Fitting a minibinder to a Sulfobacillus OmpR/PhoB-type domain protein

How does a small protein grip a surface where oily and aromatic side chains lie among charged ones? Burying the first kind pays, while burying the second without a partner costs. That is the problem posed by this site, formed largely by the strands and loops of an OmpR/PhoB-type domain-containing protein from Sulfobacillus. Every structure and outcome here is computed, not measured.

The target: MIRGLQLRERIIVDPQQQGIWRAHHFVPLPIRTYRILACCLDHPHQILPDSLLLRVGWPEDIRTPADLFPQIHRIRQAIESDPRHPRLLVTRREAGYLLQVTPVVVEFDPLPPSAWSS

The starting binder, of 79 residues: SFSAEMLAKWGLSKAKGLGEEEMQSLALFALVSLARRAKRRGDTAAFDALIRELERLAASADPDMRESIERQIRYLREQ

The two are predicted to dock like this:
Amino acid sequence: MIRGLQLRERIIVDPQQQGIWRAHHFVPLPIRTYRILACCLDHPHQILPDSLLLRVGWPEDIRTPADLFPQIHRIRQAIESDPRHPRLLVTRREAGYLLQVTPVVVEFDPLPPSAWSS
Amino acid sequence: SFSAEMLAKWGLSKAKGLGEEEMQSLALFALVSLARRAKRRGDTAAFDALIRELERLAASADPDMRESIERQIRYLREQ
Repeated sequence: MIRGLQLRERIIVDPQQQGIWRAHHFVPLPIRTYRILACCLDHPHQILPDSLLLRVGWPEDIRTPADLFPQIHRIRQAIESDPRHPRLLVTRREAGYLLQVTPVVVEFDPLPPSAWSS
Repeated sequence: SFSAEMLAKWGLSKAKGLGEEEMQSLALFALVSLARRAKRRGDTAAFDALIRELERLAASADPDMRESIERQIRYLREQ
């Protein structure tokens, strides 16, 4: 079973490569960035506080919101049409971050080549 | 015989109204994922067939899309 998450018409989250397909471009994400994104994908439409996202990204370290910002910026570069004016992953000041899209599971079984005979 | 277009249509059977870029991302996600799985399982015949499909897509693509596909093929061969 091959499984991805679609956020918009041309954005596919690829968990096997830990990155984003944007049309024909694959944008890989560092593992820490991907972990933070995955947490947001698991909780759409929920405000996630900085402390949760920091624990996801740095489970054995003490970090501050300043460490989180570059991760959010990198996610926005991958998923937003205009990262300067985010519409999908938005900041809720003093509360955290909010993913304003419900991911759609894209799933298919691999078929042998013979199943496609013309 | 099997093609990226057939795979994309099959994977998108429930997703009507998608534009060309939407089909590009899904088709490439599917082909690359299938190729990676074939390699992990030691299925060289399937892997080679899927690489040939990716090469066919690259040959008919504009230069930007071709470069992207060729990069994915390189990654698949190197893993």

Every replacement is in the binder, and each mutant is built on the running best and compared with it.

Do serine 13 to leucine and leucine 34 to phenylalanine strengthen binding? The serine has no lasting contact, while the leucine lies against target Ile2, Phe108 and Pro110. No, predicted binding stays about the same. The new ring adds target Asp109 and the new leucine grazes Glu107, but losses elsewhere, including a hydrogen bond to target His24, may offset this.

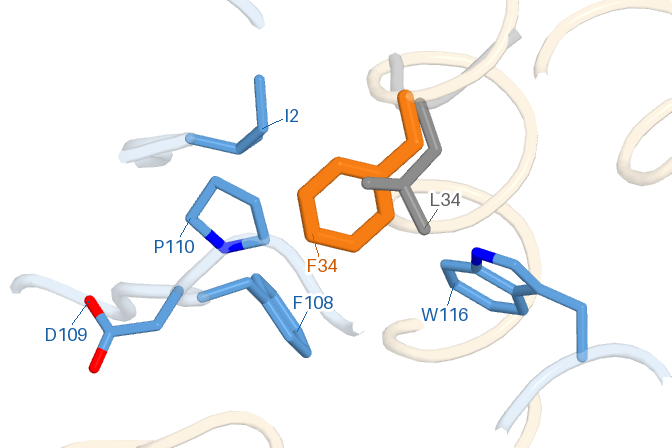
Leucine 34 to phenylalanine near target Ile2, Phe108 and Pro110, with the old side chain gray, the new orange and the target blue. These views use one predicted model apiece and draw its polar contacts as dashes; a bond that most other predictions lack is treated as absent in the text.

Tighter, looser or the same with tryptophan 10 to leucine, glutamate 22 to tryptophan and glutamine 24 to leucine? The old residues meet, respectively, target Phe108, Glu9 and Arg10, and His24. The same, by prediction. Binder Leu10 touches target Trp116, and binder Trp22 removes a like-charge pairing with Glu9 and reaches Gln6, but the hydrogen bond to His24 goes. Perhaps these cancel.

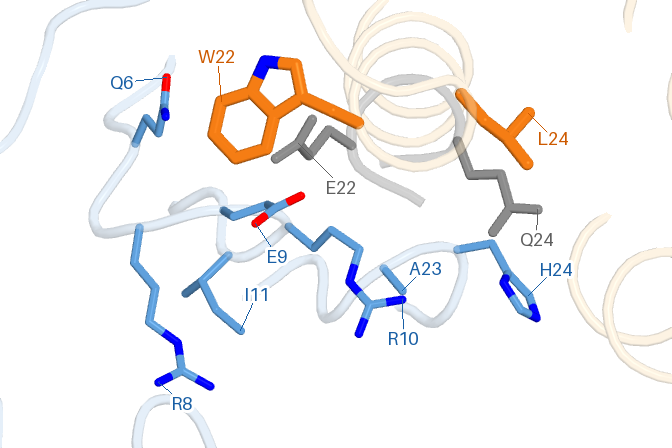
Glutamate 22 to tryptophan and glutamine 24 to leucine near target Glu9, Arg10 and His24.

Do valine 32 to tryptophan, serine 33 to isoleucine and arginine 36 to serine improve recognition? On the binder's second helix, the valine touches target Trp21, the serine touches Ile2, and the arginine forms a salt bridge with Asp14 and a hydrogen bond with Gln16. No, predicted recognition worsens sharply, and no reliable bound arrangement emerges. Crowding and lost polar bonds are both plausible causes.

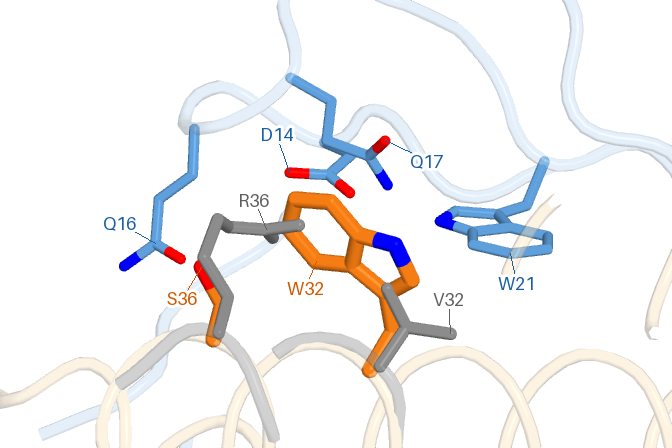
Valine 32 to tryptophan and arginine 36 to serine, overlaid on the earlier pose, near target Asp14, Gln16 and Trp21.

Does the binder do better with leucine 12 to serine, at a strand position with no lasting target contact? No, it is predicted to bind about the same. The serine finds no partner either, which may explain the indifference.

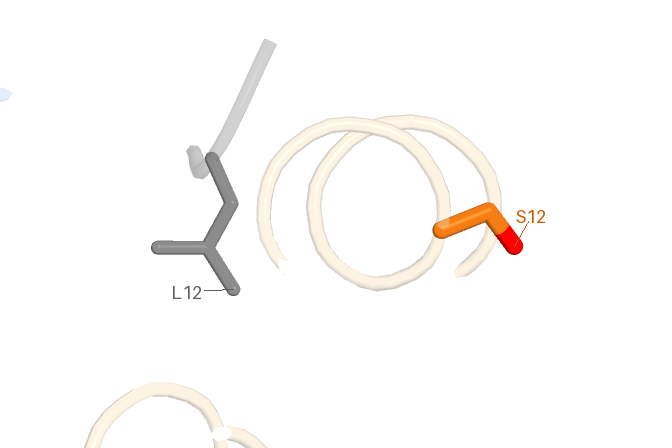
Leucine 12 to serine, with the old binder overlaid on the new pose and no target residue close enough to draw.

Do tryptophan 10 to tyrosine and leucine 34 to phenylalanine bring a gain in affinity? Both old residues touch target Phe108, and the leucine also meets Ile2 and Pro110. Yes, predicted affinity improves, and this becomes the running best. The tyrosine contacts target Phe108, Leu111 and Trp116 and makes a backbone hydrogen bond with Asp109, which the phenylalanine also reaches. Since the phenylalanine brought no gain in its earlier pairing, the tyrosine may matter, but neither is tested alone.

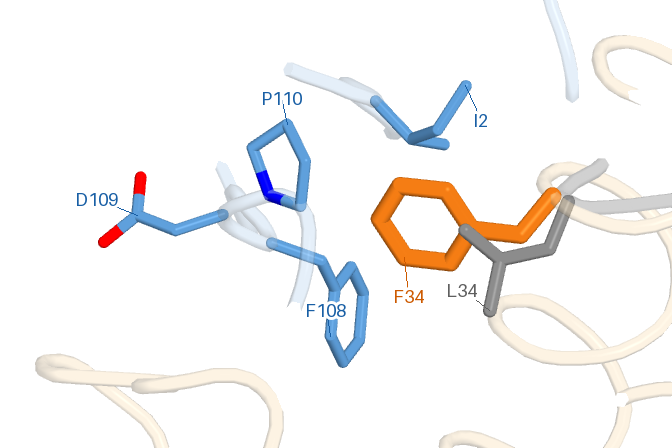
Leucine 34 to phenylalanine near target Ile2, Phe108, Asp109 and Pro110.

Is there any benefit from phenylalanine 29 to leucine? In the starting complex this ring nestles among target Ile2, Arg3, Gly4, Ile12, Asp14, Trp21 and Phe108. None: it is a severe predicted liability, leaving no trustworthy model of the complex. Leucine is oily too, but probably cannot cover the surface that a flat ring does.

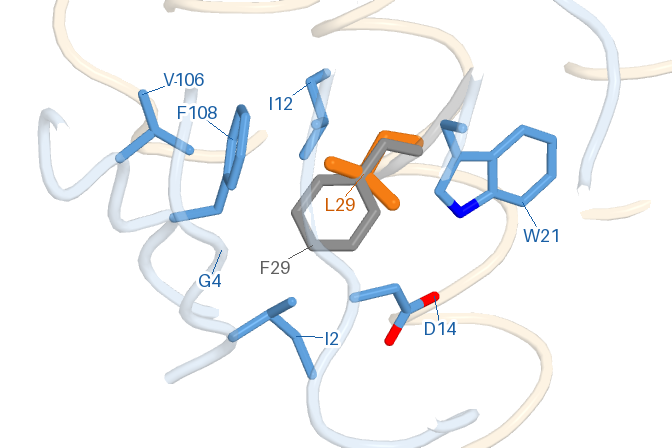
Phenylalanine 29 to leucine, overlaid on the earlier pose, among target Ile2, Gly4, Ile12 and Trp21.

Do leucine 12 to serine, serine 13 to leucine and serine 25 to aspartate strengthen binding? Binder Leu12 now rests on target Val106 and Phe108, Ser13 has no regular partner, and Ser25 brushes target Arg10, Ile12 and Ala23. Yes, predicted binding strengthens, and all three are carried forward. The aspartate forms a salt bridge with Arg10 and touches Ala23, while the other two skim the target strand around Glu107. The charge pair is a likely contributor, though it is not isolated.

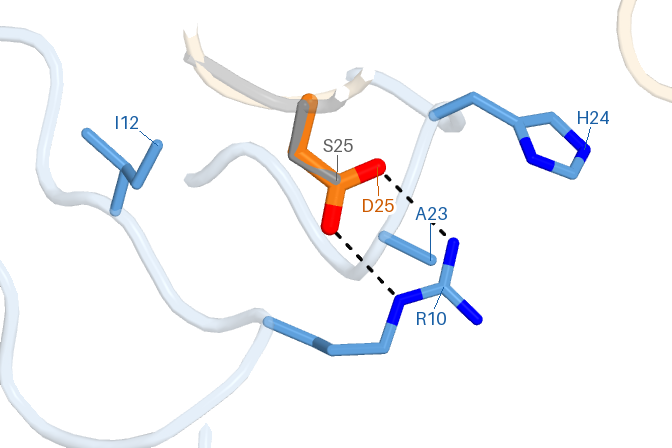
Serine 25 to aspartate near target Arg10 and Ala23.

What is your verdict on glutamate 21 to proline with arginine 37 to glutamate? The old glutamate forms a salt bridge with target Arg10, and the old arginine touches Ile2. Looser, the prediction says. Proline still touches Arg10 but cannot pair with its charge, the new glutamate finds no partner, and the binder shifts, losing some contacts with target Phe108, Pro110 and Trp116. Either replacement could be responsible.

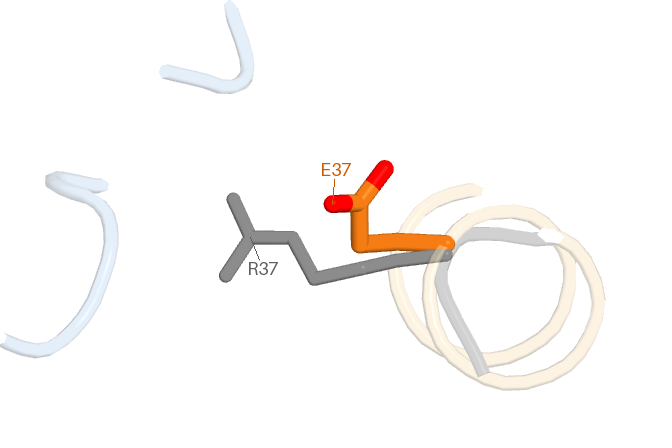
Arginine 37 to glutamate, with the old binder overlaid on the new pose and no target residue close enough to draw.

Does recognition improve with leucine 13 to phenylalanine, glutamate 21 to proline and phenylalanine 29 to tryptophan? The leucine grazes target Val106 and Glu107, the glutamate pairs with Arg10, and the ring fills the patch around Gly4. No, predicted recognition is far worse. Binder Phe13 reaches target Phe108, and binder Trp29 keeps the old ring's neighbors and adds Val106, yet more contact need not mean a better fit. The larger ring may be strained, and the proline again forfeits a salt bridge.

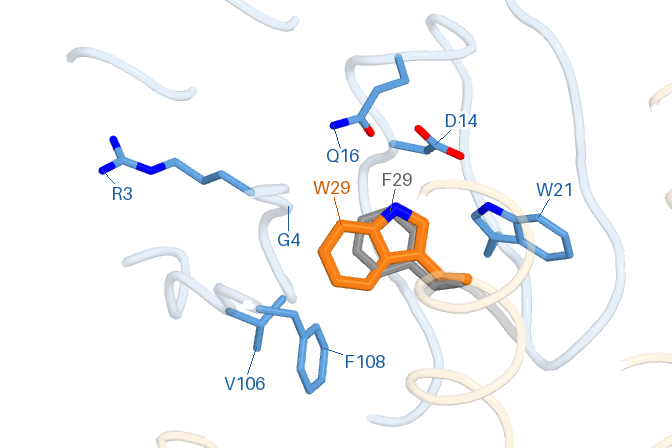
Phenylalanine 29 to tryptophan near target Gly4, Trp21, Val106 and Phe108.

Does the binder do better with serine 33 to tyrosine, where the serine touches target Ile2? No, it is predicted to bind far worse. The tyrosine gains a hydrogen bond to target Gln16, but binder Phe29 loses contact with target Arg3 and Phe108. The added bulk probably disturbs the seating of that neighboring ring.

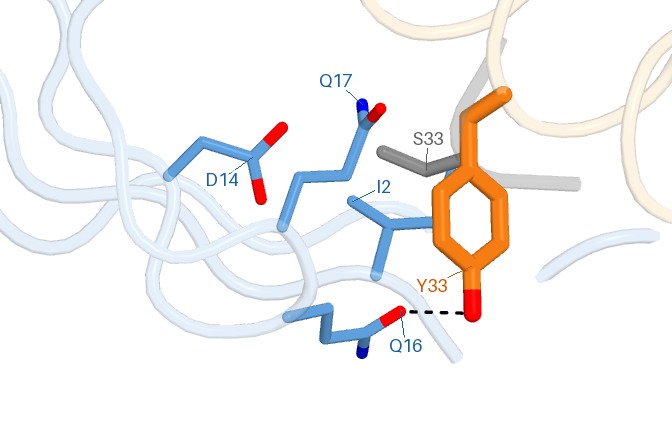
Serine 33 to tyrosine near target Ile2 and Gln16.

Do lysine 9 to glutamine, tyrosine 10 to leucine and serine 12 to phenylalanine raise affinity? The lysine brushes target Leu111, the tyrosine lies against Leu111 and Trp116, and the serine skims Glu107 through Asp109. No, predicted affinity is essentially unchanged. The phenylalanine has no lasting partner, but the glutamine and leucine both meet target Phe108, and the glutamine hydrogen-bonds to the Asp109 backbone. This region seems to accept alternative arrangements.

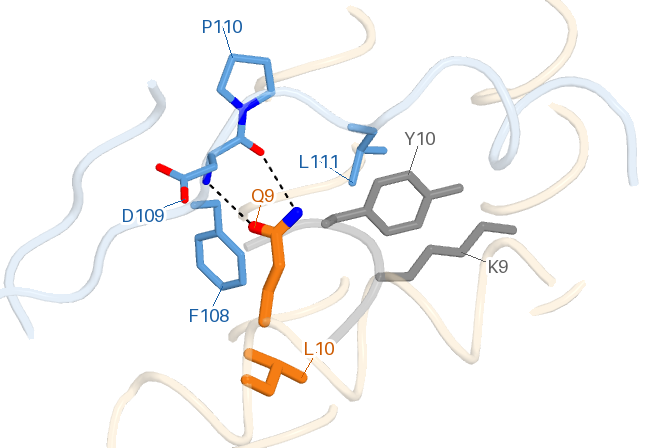
Tyrosine 10 to leucine and lysine 9 to glutamine near target Phe108, Asp109 and Leu111, with the old binder overlaid on the new pose.

Any benefit from aspartate 25 to alanine with arginine 56 to lysine? The aspartate pairs with target Arg10 and touches Ala23, while the binder's arginine makes no regular contact. None: the pair is a large predicted liability. Alanine only brushes target Arg10 and Ile12, and the lysine has no partner. Because the second replacement is conservative and off the interface, the lost salt bridge is the likelier cause.

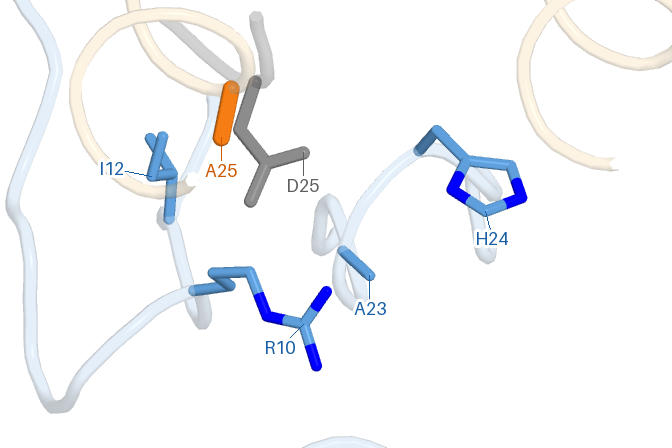
Aspartate 25 to alanine near target Arg10, Ile12 and Ala23.

Does leucine 7 to isoleucine strengthen binding, where the binder's first helix meets target Phe108? Yes, predicted binding strengthens, giving a new running best. Isoleucine touches the same ring, while binder Phe29 loses target Phe108 and binder Phe34 loses Ile2. The contacts do not explain the gain, though the different branching may fit better.

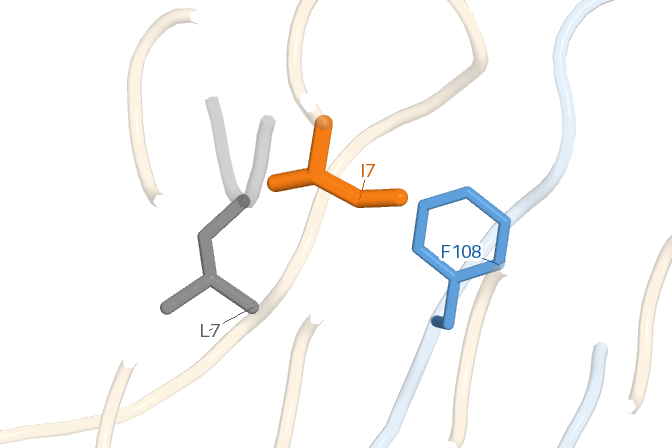
Leucine 7 to isoleucine beside target Phe108.

Tighter, looser or the same with isoleucine 7 to leucine and alanine 15 to proline? The isoleucine touches target Phe108, and the alanine sits in a loop without a partner. Looser, by prediction. Leucine keeps that contact and proline makes none, but backbone hydrogen bonds to target Leu111 and Asp109 disappear. Undoing the previous gain could suffice, so the proline's effect is uncertain.

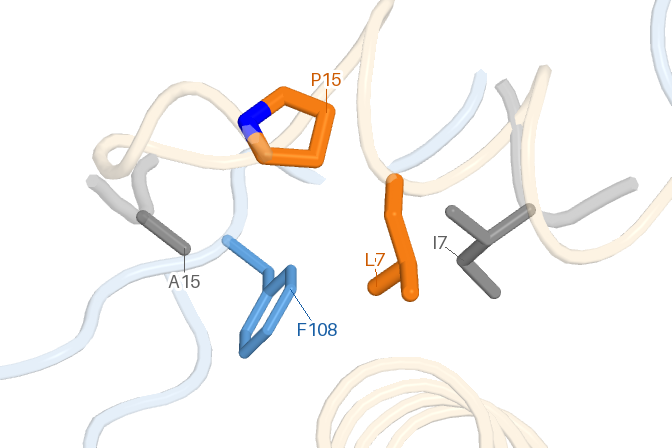
Isoleucine 7 to leucine and alanine 15 to proline with target Phe108, the old binder overlaid on the new pose.

Do lysine 9 to arginine and aspartate 62 to glutamate improve recognition? The lysine grazes target Leu111, Trp116 and Ser117, and the aspartate has no regular contact. No, predicted recognition worsens, although both charges are preserved. Neither new residue engages the target. Binder Tyr10 switches its backbone bond from target Leu111 to Asp109, and binder Ser12 loses its own, a rearrangement that may explain the decline.

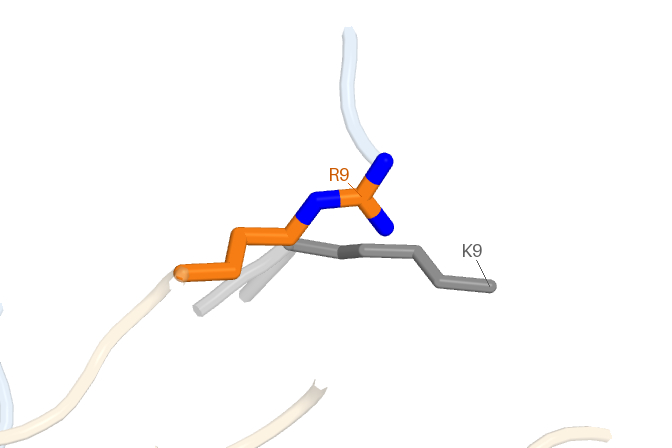
Lysine 9 to arginine, with the old binder overlaid on the new pose and no target residue close enough to draw.

Does the binder do better with phenylalanine 29 to asparagine, phenylalanine 34 to histidine and leucine 50 to lysine? The first ring covers the patch around target Gly4, the second meets Phe108, Pro110 and Trp116, and the leucine also touches Trp116. No, predicted binding is far worse, and no dependable complex emerges. Each replacement puts a polar group where an oily one was, probably making burial costly, but the blame cannot be divided.

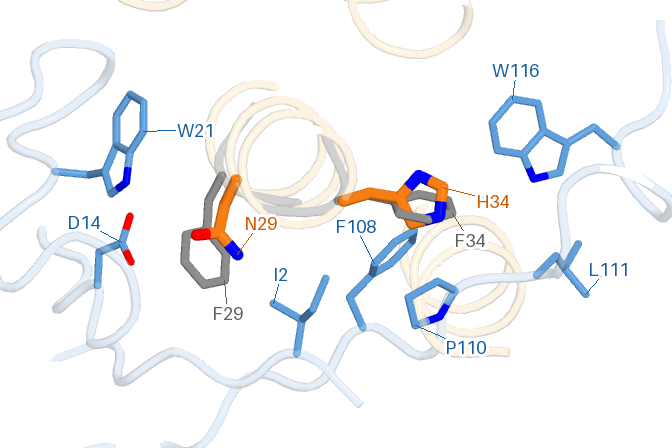
Phenylalanine 29 to asparagine and phenylalanine 34 to histidine, overlaid on the earlier pose, near target Ile2, Trp21, Phe108 and Trp116.

The overall best is the mutant that introduced leucine 7 to isoleucine, predicted to bind far better than the start, with a confidently modelled interface. It also carries binder Tyr10, Ser12, Leu13, Asp25 and Phe34.

Its sequence: SFSAEMIAKYGSLKAKGLGEEEMQDLALFALVSFARRAKRRGDTAAFDALIRELERLAASADPDMRESIERQIRYLREQ

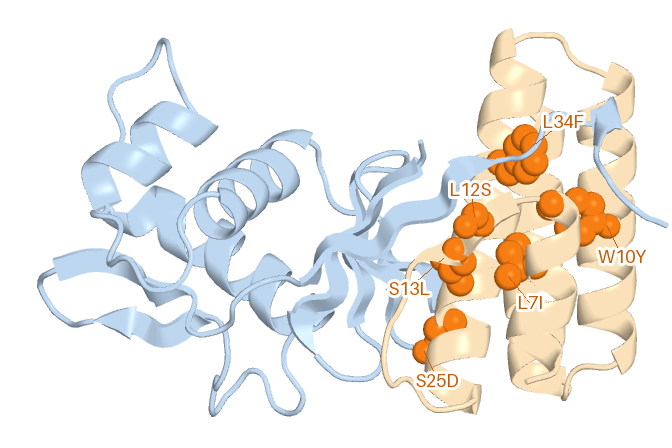
The final complex, with the target pale blue, the binder pale orange and side chains that differ from the start as orange spheres.

So what does this target want? The predictions favor phenylalanine at binder position 29, over target Ile2, Gly4 and Ile12, with a small neighbor such as serine at 33. They favor acidic residues at binder positions 21 and 25, facing target Arg10. Around target Phe108, Pro110 and Trp116 they favor nonpolar and aromatic groups, supplied by binder Ile7, Tyr10, Leu13, Phe34 and Leu50, with isoleucine preferred to leucine at 7. Backbone hydrogen bonds from binder positions 10, 12 and 14 to target Leu111, Asp109 and Glu107 accompany the best design, although side chains at 10 and 12 have some latitude. Binder Leu28 and Val32 cover target Trp21, and binder Asp64 bonds to target His24 and His25, though none is tested alone. The predictions discourage resizing the ring at 29, adding bulk at 33, removing the partners of target Arg10, and making the oily contacts polar.